# Editing a nanobody against a Desulfovibrio cupin protein

The target was a cupin type-2 domain-containing protein from Desulfovibrio subterraneus.

Target sequence: MLNNPFLNSHIALADADICCSEVSWNPHPAFTGVALRHMVTSGHTQGRFSIHLVRVDPGCVLETHNHPDNWEFHSVVSGSARCELDGRITEYAAGVCGVMPQGVAHKVVAGDDGVFILATFVPALL

Starting nanobody binder, numbered sequentially along its chain: DVQLVESGGGLVQPGGSLRLSCAASGRTFSSYFLGWFRQAPGKAREFVVAISSGGIPFDAVSLEGRFTISRDNAKNTVYLQINSLRPEDTAVYYCASLTWAFGPDGKFNLRAKYWGQGTLVTVSS

Co-folded model of the target and the binder:
């Protein structure tokens, strides 16, 4: 049972709101138990950044990967995980943040309750 | 940057087998999905098979398991084993580094970031 205020709240834009509950989950086709909501996208920011809610289900793994064109910032919303960033391990819990430099390998192993991470990409991922 | 060099192509008879290699250099080899594409004469380049950073393969349904991918992270090398070769497998085979990206609909897709130069496989009597 994870408390995640980003599931049913809203995102205020200059001229509209995004209703978070209406943002679709996009499951990862190769990483079981991993899905993303695209909360803020290129269209909202003129390509400057994007923000995504990442869900990793209990015991599931966001396998080792990198982002060759983007820096990524993790803000752990709820749950627990272990993040491996270029060999360094950080224990994720609510309020912990991580900086993923462009092109640097990282992996997230969700704990027994899973994890929700708000991920910001610069420039926009989508 | 990632540099990819394919080898192992050549002339083979139908029903034969061939093993292609892709030597990778550059940062974080183990963090890329790696895959093989091919381009037959006069046709579009098509996806063949890929392997995740954790070693989980996935392939194009149309190839029905004749193509087996493996990776050796210690040697920074990906292999493609091609069995029961047919004349329609004649193509230039390309190694690629792959990242997960998104289409306009917000769904995941694979995008090739870096390509090798290709190695020619010819299946002929």

All structures and binding changes here were computed, not measured.

## p.Thr99Ile

The binder's Thr99, in CDR3, rested against target Pro68. The predicted effect of isoleucine was positive, and this mutant became the reference. Ile99 kept the same partner, probably offering the proline ring a more hydrophobic surface.

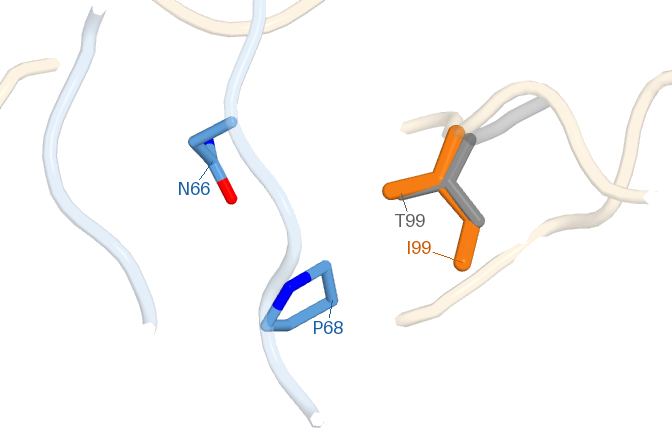
The p.Thr99Ile edit beside target Asn66 and Pro68, with the old side chain gray, the new one orange and target residues blue. Here and below, any dashes link polar atoms that lie close in one sampled model; some don't hold up in repeat predictions, and the text doesn't count them.

## p.Ile56Arg

In CDR2, Ile56 only grazed target Glu63. Arginine brought a predicted gain and was carried forward. It formed a salt bridge with Glu63 and hydrogen-bonded to the backbone of target Ala30, so a long, positive side chain apparently suited this acidic spot.

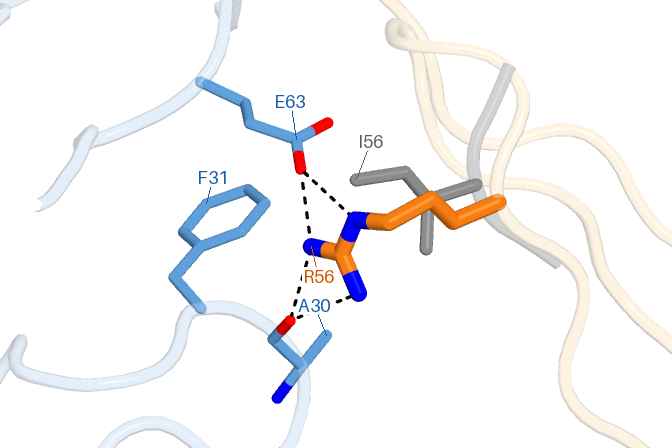
The p.Ile56Arg edit with target Ala30, Phe31 and Glu63.

## p.Trp100Phe

Trp100 of CDR3 lay against the target loop of His28, Pro29 and Ala30. The edit was computed to be unfavorable, so tryptophan stayed. Phenylalanine reached the same residues, but its smaller ring presumably covered them less fully.

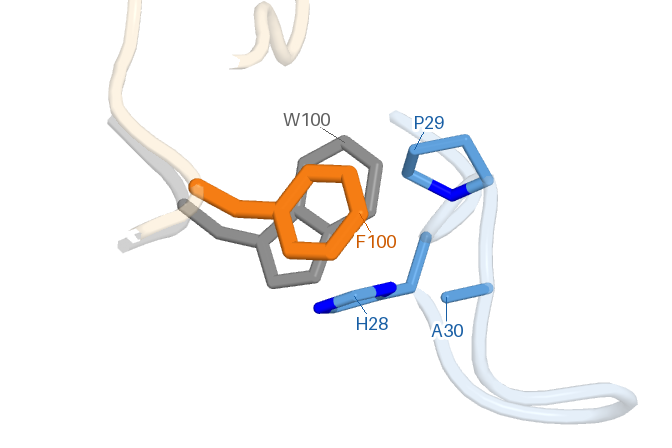
The p.Trp100Phe edit against target His28, Pro29 and Ala30.

## p.Ser31Gly, p.Arg56Ile and p.Phe102Leu

Ser31 in CDR1 touched target His65 and Ala105 and hydrogen-bonded to Asn66. Arg56 held target Glu63 and Ala30, while Phe102 in CDR3 nestled against target His38, Leu125 and Leu126. Together the edits gave a predicted loss and were dropped.

Leu102 kept its partners, but Gly31 and Ile56 made only glancing contact. The binder's Ser52 and Ser53 also let go of target Glu63 and Thr64, respectively. Undoing the earlier arginine gain likely contributed, though the other edits may have too.

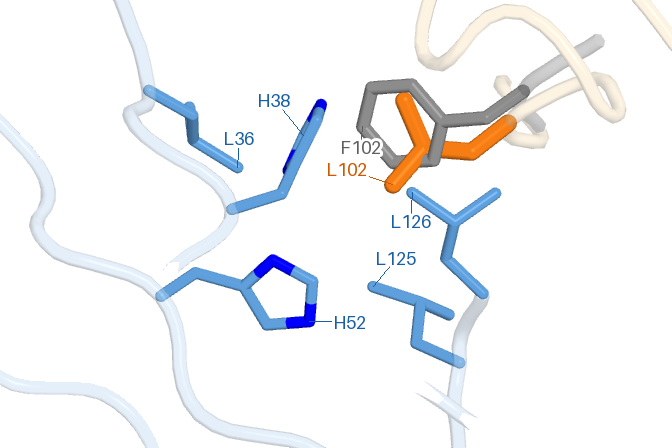
The p.Phe102Leu edit among target Leu36, His38, His52, Leu125 and Leu126.

## p.Phe102Tyr

This mutant added a hydroxyl to the binder ring that sat against target His38, Leu125 and Leu126. The predicted effect was strongly negative, and Phe102 was retained. No reliable binding pose emerged. Perhaps this partly hydrophobic site had no room or hydrogen-bond partner for the hydroxyl.

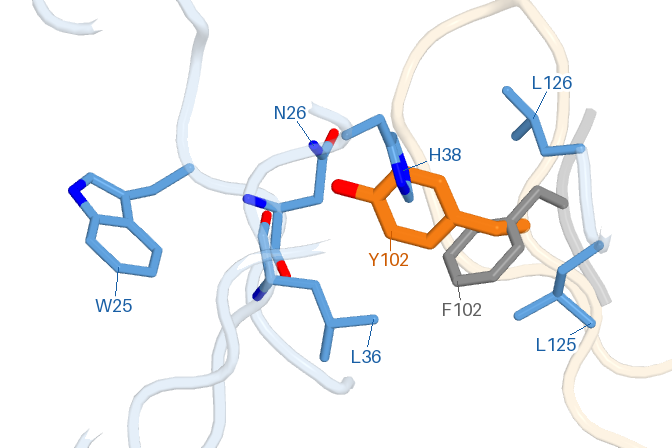
The p.Phe102Tyr edit, overlaid on the reference pose, with target Trp25, Asn26, Leu36, His38, Leu125 and Leu126.

## p.Gly54Tyr, p.Ile99Phe and p.Phe108Asn

The backbone of Gly54 in CDR2 hydrogen-bonded to target Glu63, and Ile99 leaned on target Pro68. Phe108 in CDR3 covered target Asn26 through Pro29, plus Leu36. A large predicted loss ruled out the combination. The complex could not be modelled with confidence; losing the ring at 108 was a plausible cause, but so was crowding at 54 or 99.

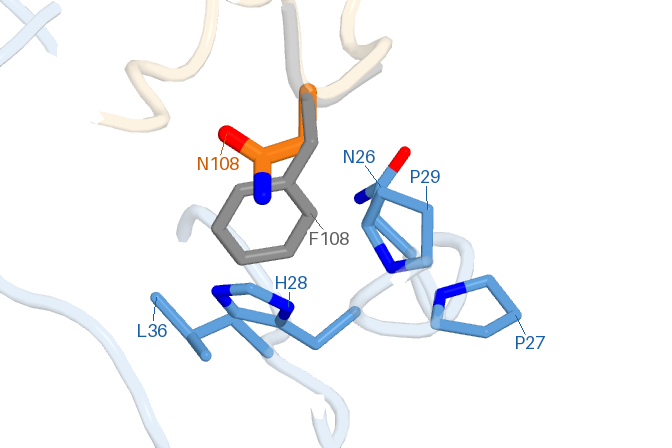
The p.Phe108Asn edit, overlaid on the reference pose, with target Asn26, Pro27, His28, Pro29 and Leu36.

## p.Phe108Tyr

Here Phe108, spanning target Asn26 through Pro29 and Leu36, was changed alone. Tyrosine was computed to be unfavorable and was not kept. It lost Asn26 but held the rest, while binder Phe102 picked up target Leu36. The hydroxyl found no hydrogen bond to the target, which may have made it costly to bury.

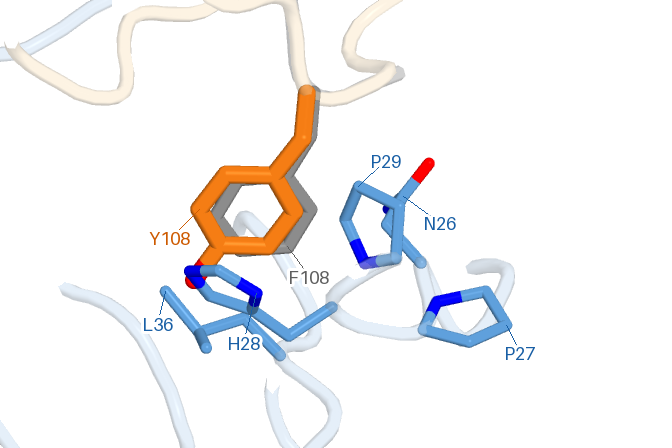
The p.Phe108Tyr edit near target Asn26, Pro27, His28, Pro29 and Leu36.

## p.Ser53Thr, p.Phe108Trp and p.Lys113Tyr

Ser53 in CDR2 touched target Thr64 and hydrogen-bonded to its backbone. Phe108 occupied the patch around target Pro29 and Leu36. Lys113 in CDR3 lay on target Pro68 and formed a salt bridge with Asp69. The predicted effect was positive, making this the new reference.

Thr53 preserved serine's contacts. Trp108 still covered the patch and added hydrogen bonds to the backbone of target Asn26 and Pro27. Tyr113 sat against target Pro68 and Asp69, replacing the salt bridge with a hydrogen bond, and binder Tyr32 gained contact with target Asn66. Rings that both pack and hydrogen-bond may explain the gain, although no edit could be credited separately.

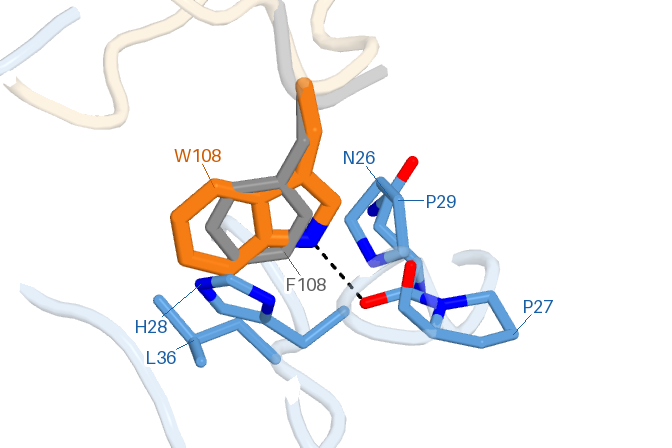
The p.Phe108Trp edit near target Asn26, Pro27, His28, Pro29 and Leu36.

## p.Ser31Gly, p.Gly54Phe and p.Ile99Ser

Ser31 hydrogen-bonded to target Asn66 and touched His65 and Ala105. Gly54 bonded to target Glu63 through its backbone, and Ile99 met target Pro68. The set was computed to be favorable and was adopted.

Gly31 made a backbone-to-backbone hydrogen bond with target Asn66, and Phe54 lay against Glu63. Ser99 bonded to both the backbone and side chain of Asn66 while keeping Pro68, which binder Tyr32 now also reached. Better pairing with Asn66 may have outweighed the lost links from Arg56 to target Glu63, Gly106 to target His38 and Trp108 to target Asn26. Gly31 had also appeared in a losing mutant, so its own contribution remained unclear.

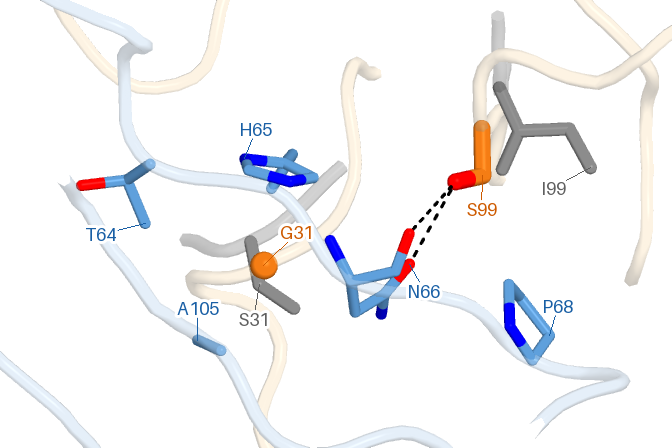
The p.Ser31Gly and p.Ile99Ser edits with target Thr64, His65, Asn66, Pro68 and Ala105.

## p.Phe33Tyr

Phe33 of CDR1 pressed against target Ala30 and Phe31. The predicted effect was essentially neutral, leaving the reference unchanged. Tyr33 only brushed those residues, and binder Arg111 and Tyr113 lost their polar links to target Asp69. New contacts may have compensated: Trp100 with target Phe31, Phe102 with target Leu36, and Gly106 with target His38.

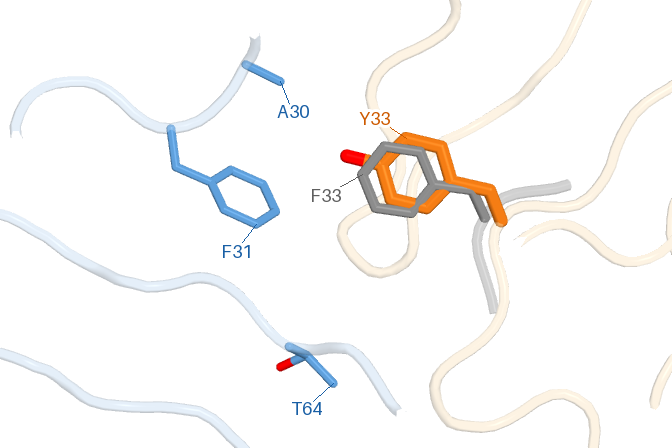
The p.Phe33Tyr edit beside target Ala30, Phe31 and Thr64.

## p.Thr53Ile, p.Arg56Leu and p.Trp108Tyr

Thr53 hydrogen-bonded to the backbone of target Thr64, while Arg56 no longer had a steady partner. Trp108 bonded to the backbone of target Pro27 and covered His28, Pro29 and Leu36. This mutant was computed to be highly unfavorable and was discarded. It had no dependable pose, possibly because it removed both the threonine hydroxyl and the indole that had engaged the target's backbone.

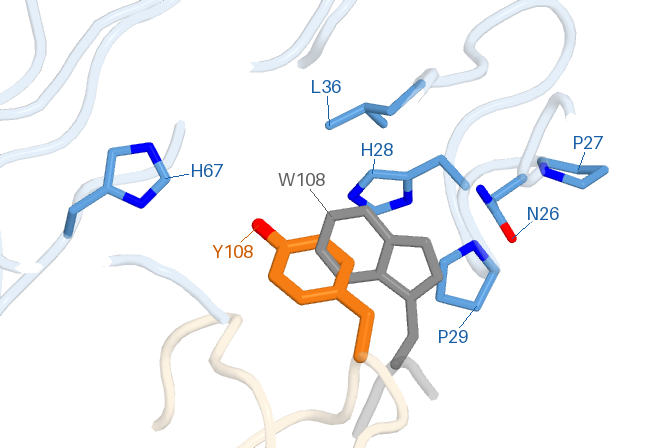
The p.Trp108Tyr edit with target Asn26, Pro27, His28, Pro29, Leu36 and His67.

## p.Thr53Leu, p.Trp100Lys and p.Tyr113Met

The original residues held separate target loops: Thr53 at Thr64, Trp100 at His28 through Ala30, and Tyr113 at Pro68 and Asp69. The predicted loss was large, and the reference stood. No convincing pose was found. Giving up a hydroxyl and both aromatic side chains may have weakened all these sites at once.

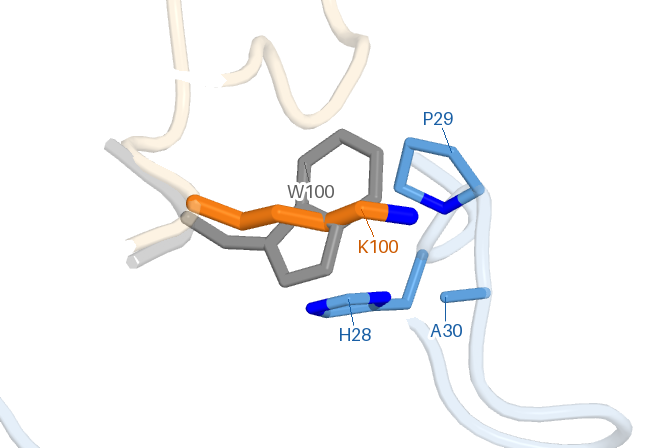
The p.Trp100Lys edit, overlaid on the reference pose, with target His28, Pro29 and Ala30.

## p.Tyr32Asn, p.Phe33Leu and p.Phe54Leu

Tyr32 in CDR1 touched target Asn66 and Pro68, Phe33 met target Ala30 and Phe31, and Phe54 met target Glu63. The predicted effect was sharply negative, and none of the edits was kept.

Asn32 hydrogen-bonded to Asn66 but lost Pro68, Leu33 had no stable contact, and Leu54 stayed on Glu63. Binder Gly31 lost its bond to target Asn66, and Thr53 left target Thr64. CDR3 gained contacts with target Asn26, Leu36 and His38, apparently too little to offset the loosening of CDR1 and CDR2.

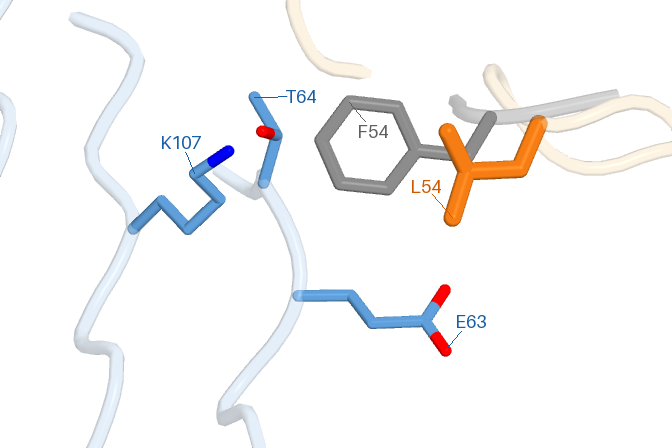
The p.Phe54Leu edit near target Glu63, Thr64 and Lys107.

## p.Phe54Ser

The binder's Phe54 rested on target Glu63. Serine produced no appreciable predicted change, so phenylalanine remained. Ser54 hydrogen-bonded to Glu63, and Arg56 recovered its salt bridge to it. Polar contacts seemed able to substitute for the ring, suggesting that the aromatic residues at 32 and 33 had mattered more in the previous mutant.

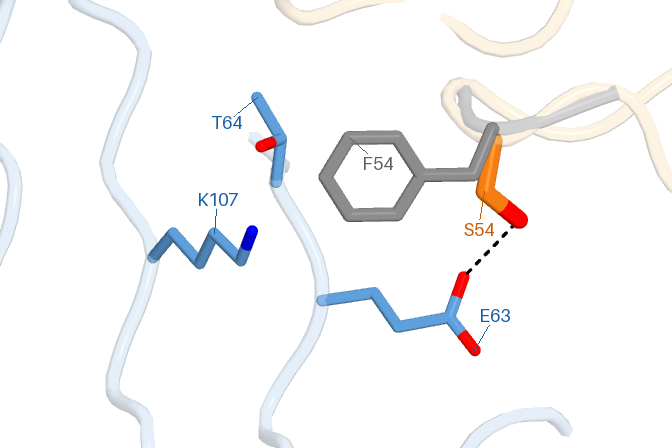
The p.Phe54Ser edit near target Glu63, Thr64 and Lys107.

## p.Phe33Tyr, p.Arg56His and p.Tyr113Val

Phe33 contacted target Ala30 and Phe31, Arg56 lacked a steady partner, and Tyr113 engaged target Pro68 and Asp69. The result was a predicted loss, and the mutant was set aside.

Tyr33 again made only light contact, with the same CDR3 gains as before, and His56 found no lasting partner. Val113 kept Pro68 but lost Asp69. Since p.Phe33Tyr alone had been neutral, shortening residue 113 was the likeliest cause, though it was not isolated.

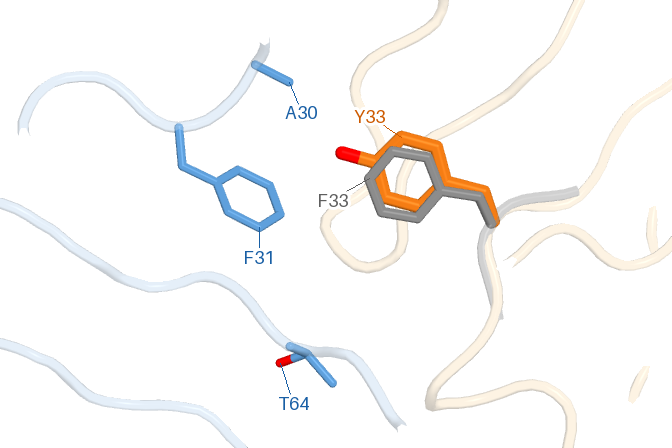
The p.Phe33Tyr edit with target Ala30, Phe31 and Thr64.

## p.Ser30Lys, p.Leu34Met and p.Phe58Tyr

Ser30 in CDR1 skimmed target Thr64 and Ala105. Neither Leu34 in CDR1 nor Phe58 in CDR2 touched the target consistently. The edits gave a predicted gain and were carried forward.

Lys30 formed a salt bridge with target Asp86 and lay against Ala105. Met34 made no steady contact, and Tyr58 just grazed target Ala30. The new charge pair was the most visible explanation, but indirect help from the other edits remained possible.

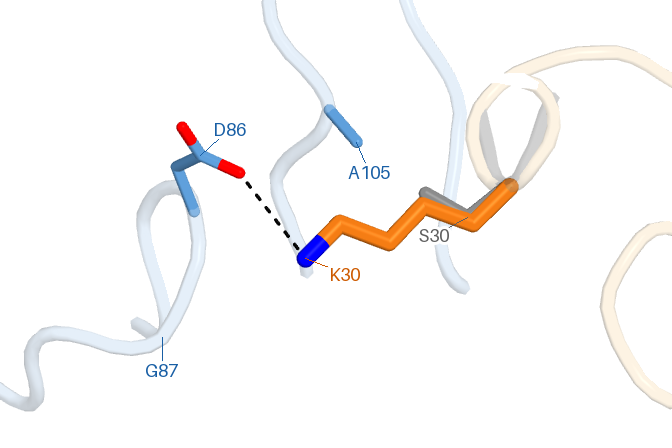
The p.Ser30Lys edit with target Asp86, Gly87 and Ala105.

## What the predictions favor for this target

That last mutant was the best overall, with a confidently modelled interface and a large predicted gain over the start.

Final sequence: DVQLVESGGGLVQPGGSLRLSCAASGRTFKGYFMGWFRQAPGKAREFVVAISTFGRPYDAVSLEGRFTISRDNAKNTVYLQINSLRPEDTAVYYCASLSWAFGPDGKWNLRAYYWGQGTLVTVSS

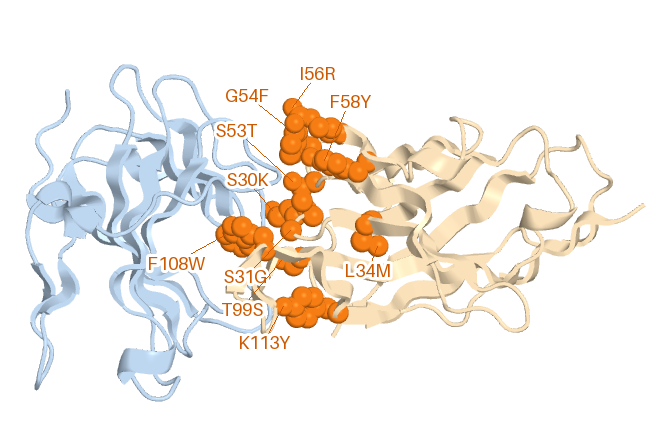
The whole final complex, with the target pale blue, the binder pale orange and side chains that differ from the start as orange spheres.

The predictions favor large aromatic side chains around the target's Pro27–Phe31 loop: Trp100, Trp108 and Phe33 on the binder. They also favor Phe102 against target His38, Leu125 and Leu126.

Along the target's Glu63–Asp69 loop, they favor a mix of hydrogen bonding and packing. Binder Thr53 paired with target Thr64, Gly31 and Ser99 with Asn66, and Tyr32 and Tyr113 with Pro68, while Tyr113 and Arg111 held Asp69. Position 54 accepted either phenylalanine or serine. Positive residues appeared useful near target acids, as with Lys30 at Asp86 and, earlier, Arg56 at Glu63. Many of these preferences came from grouped edits and remain tentative.

The clearest things to avoid, by these predictions, are tyrosine at 102 or 108 and a smaller ring at 100. With less certainty, they also disfavor losing the hydroxyl at 53 or the aromatic side chains at 32, 33 and 113.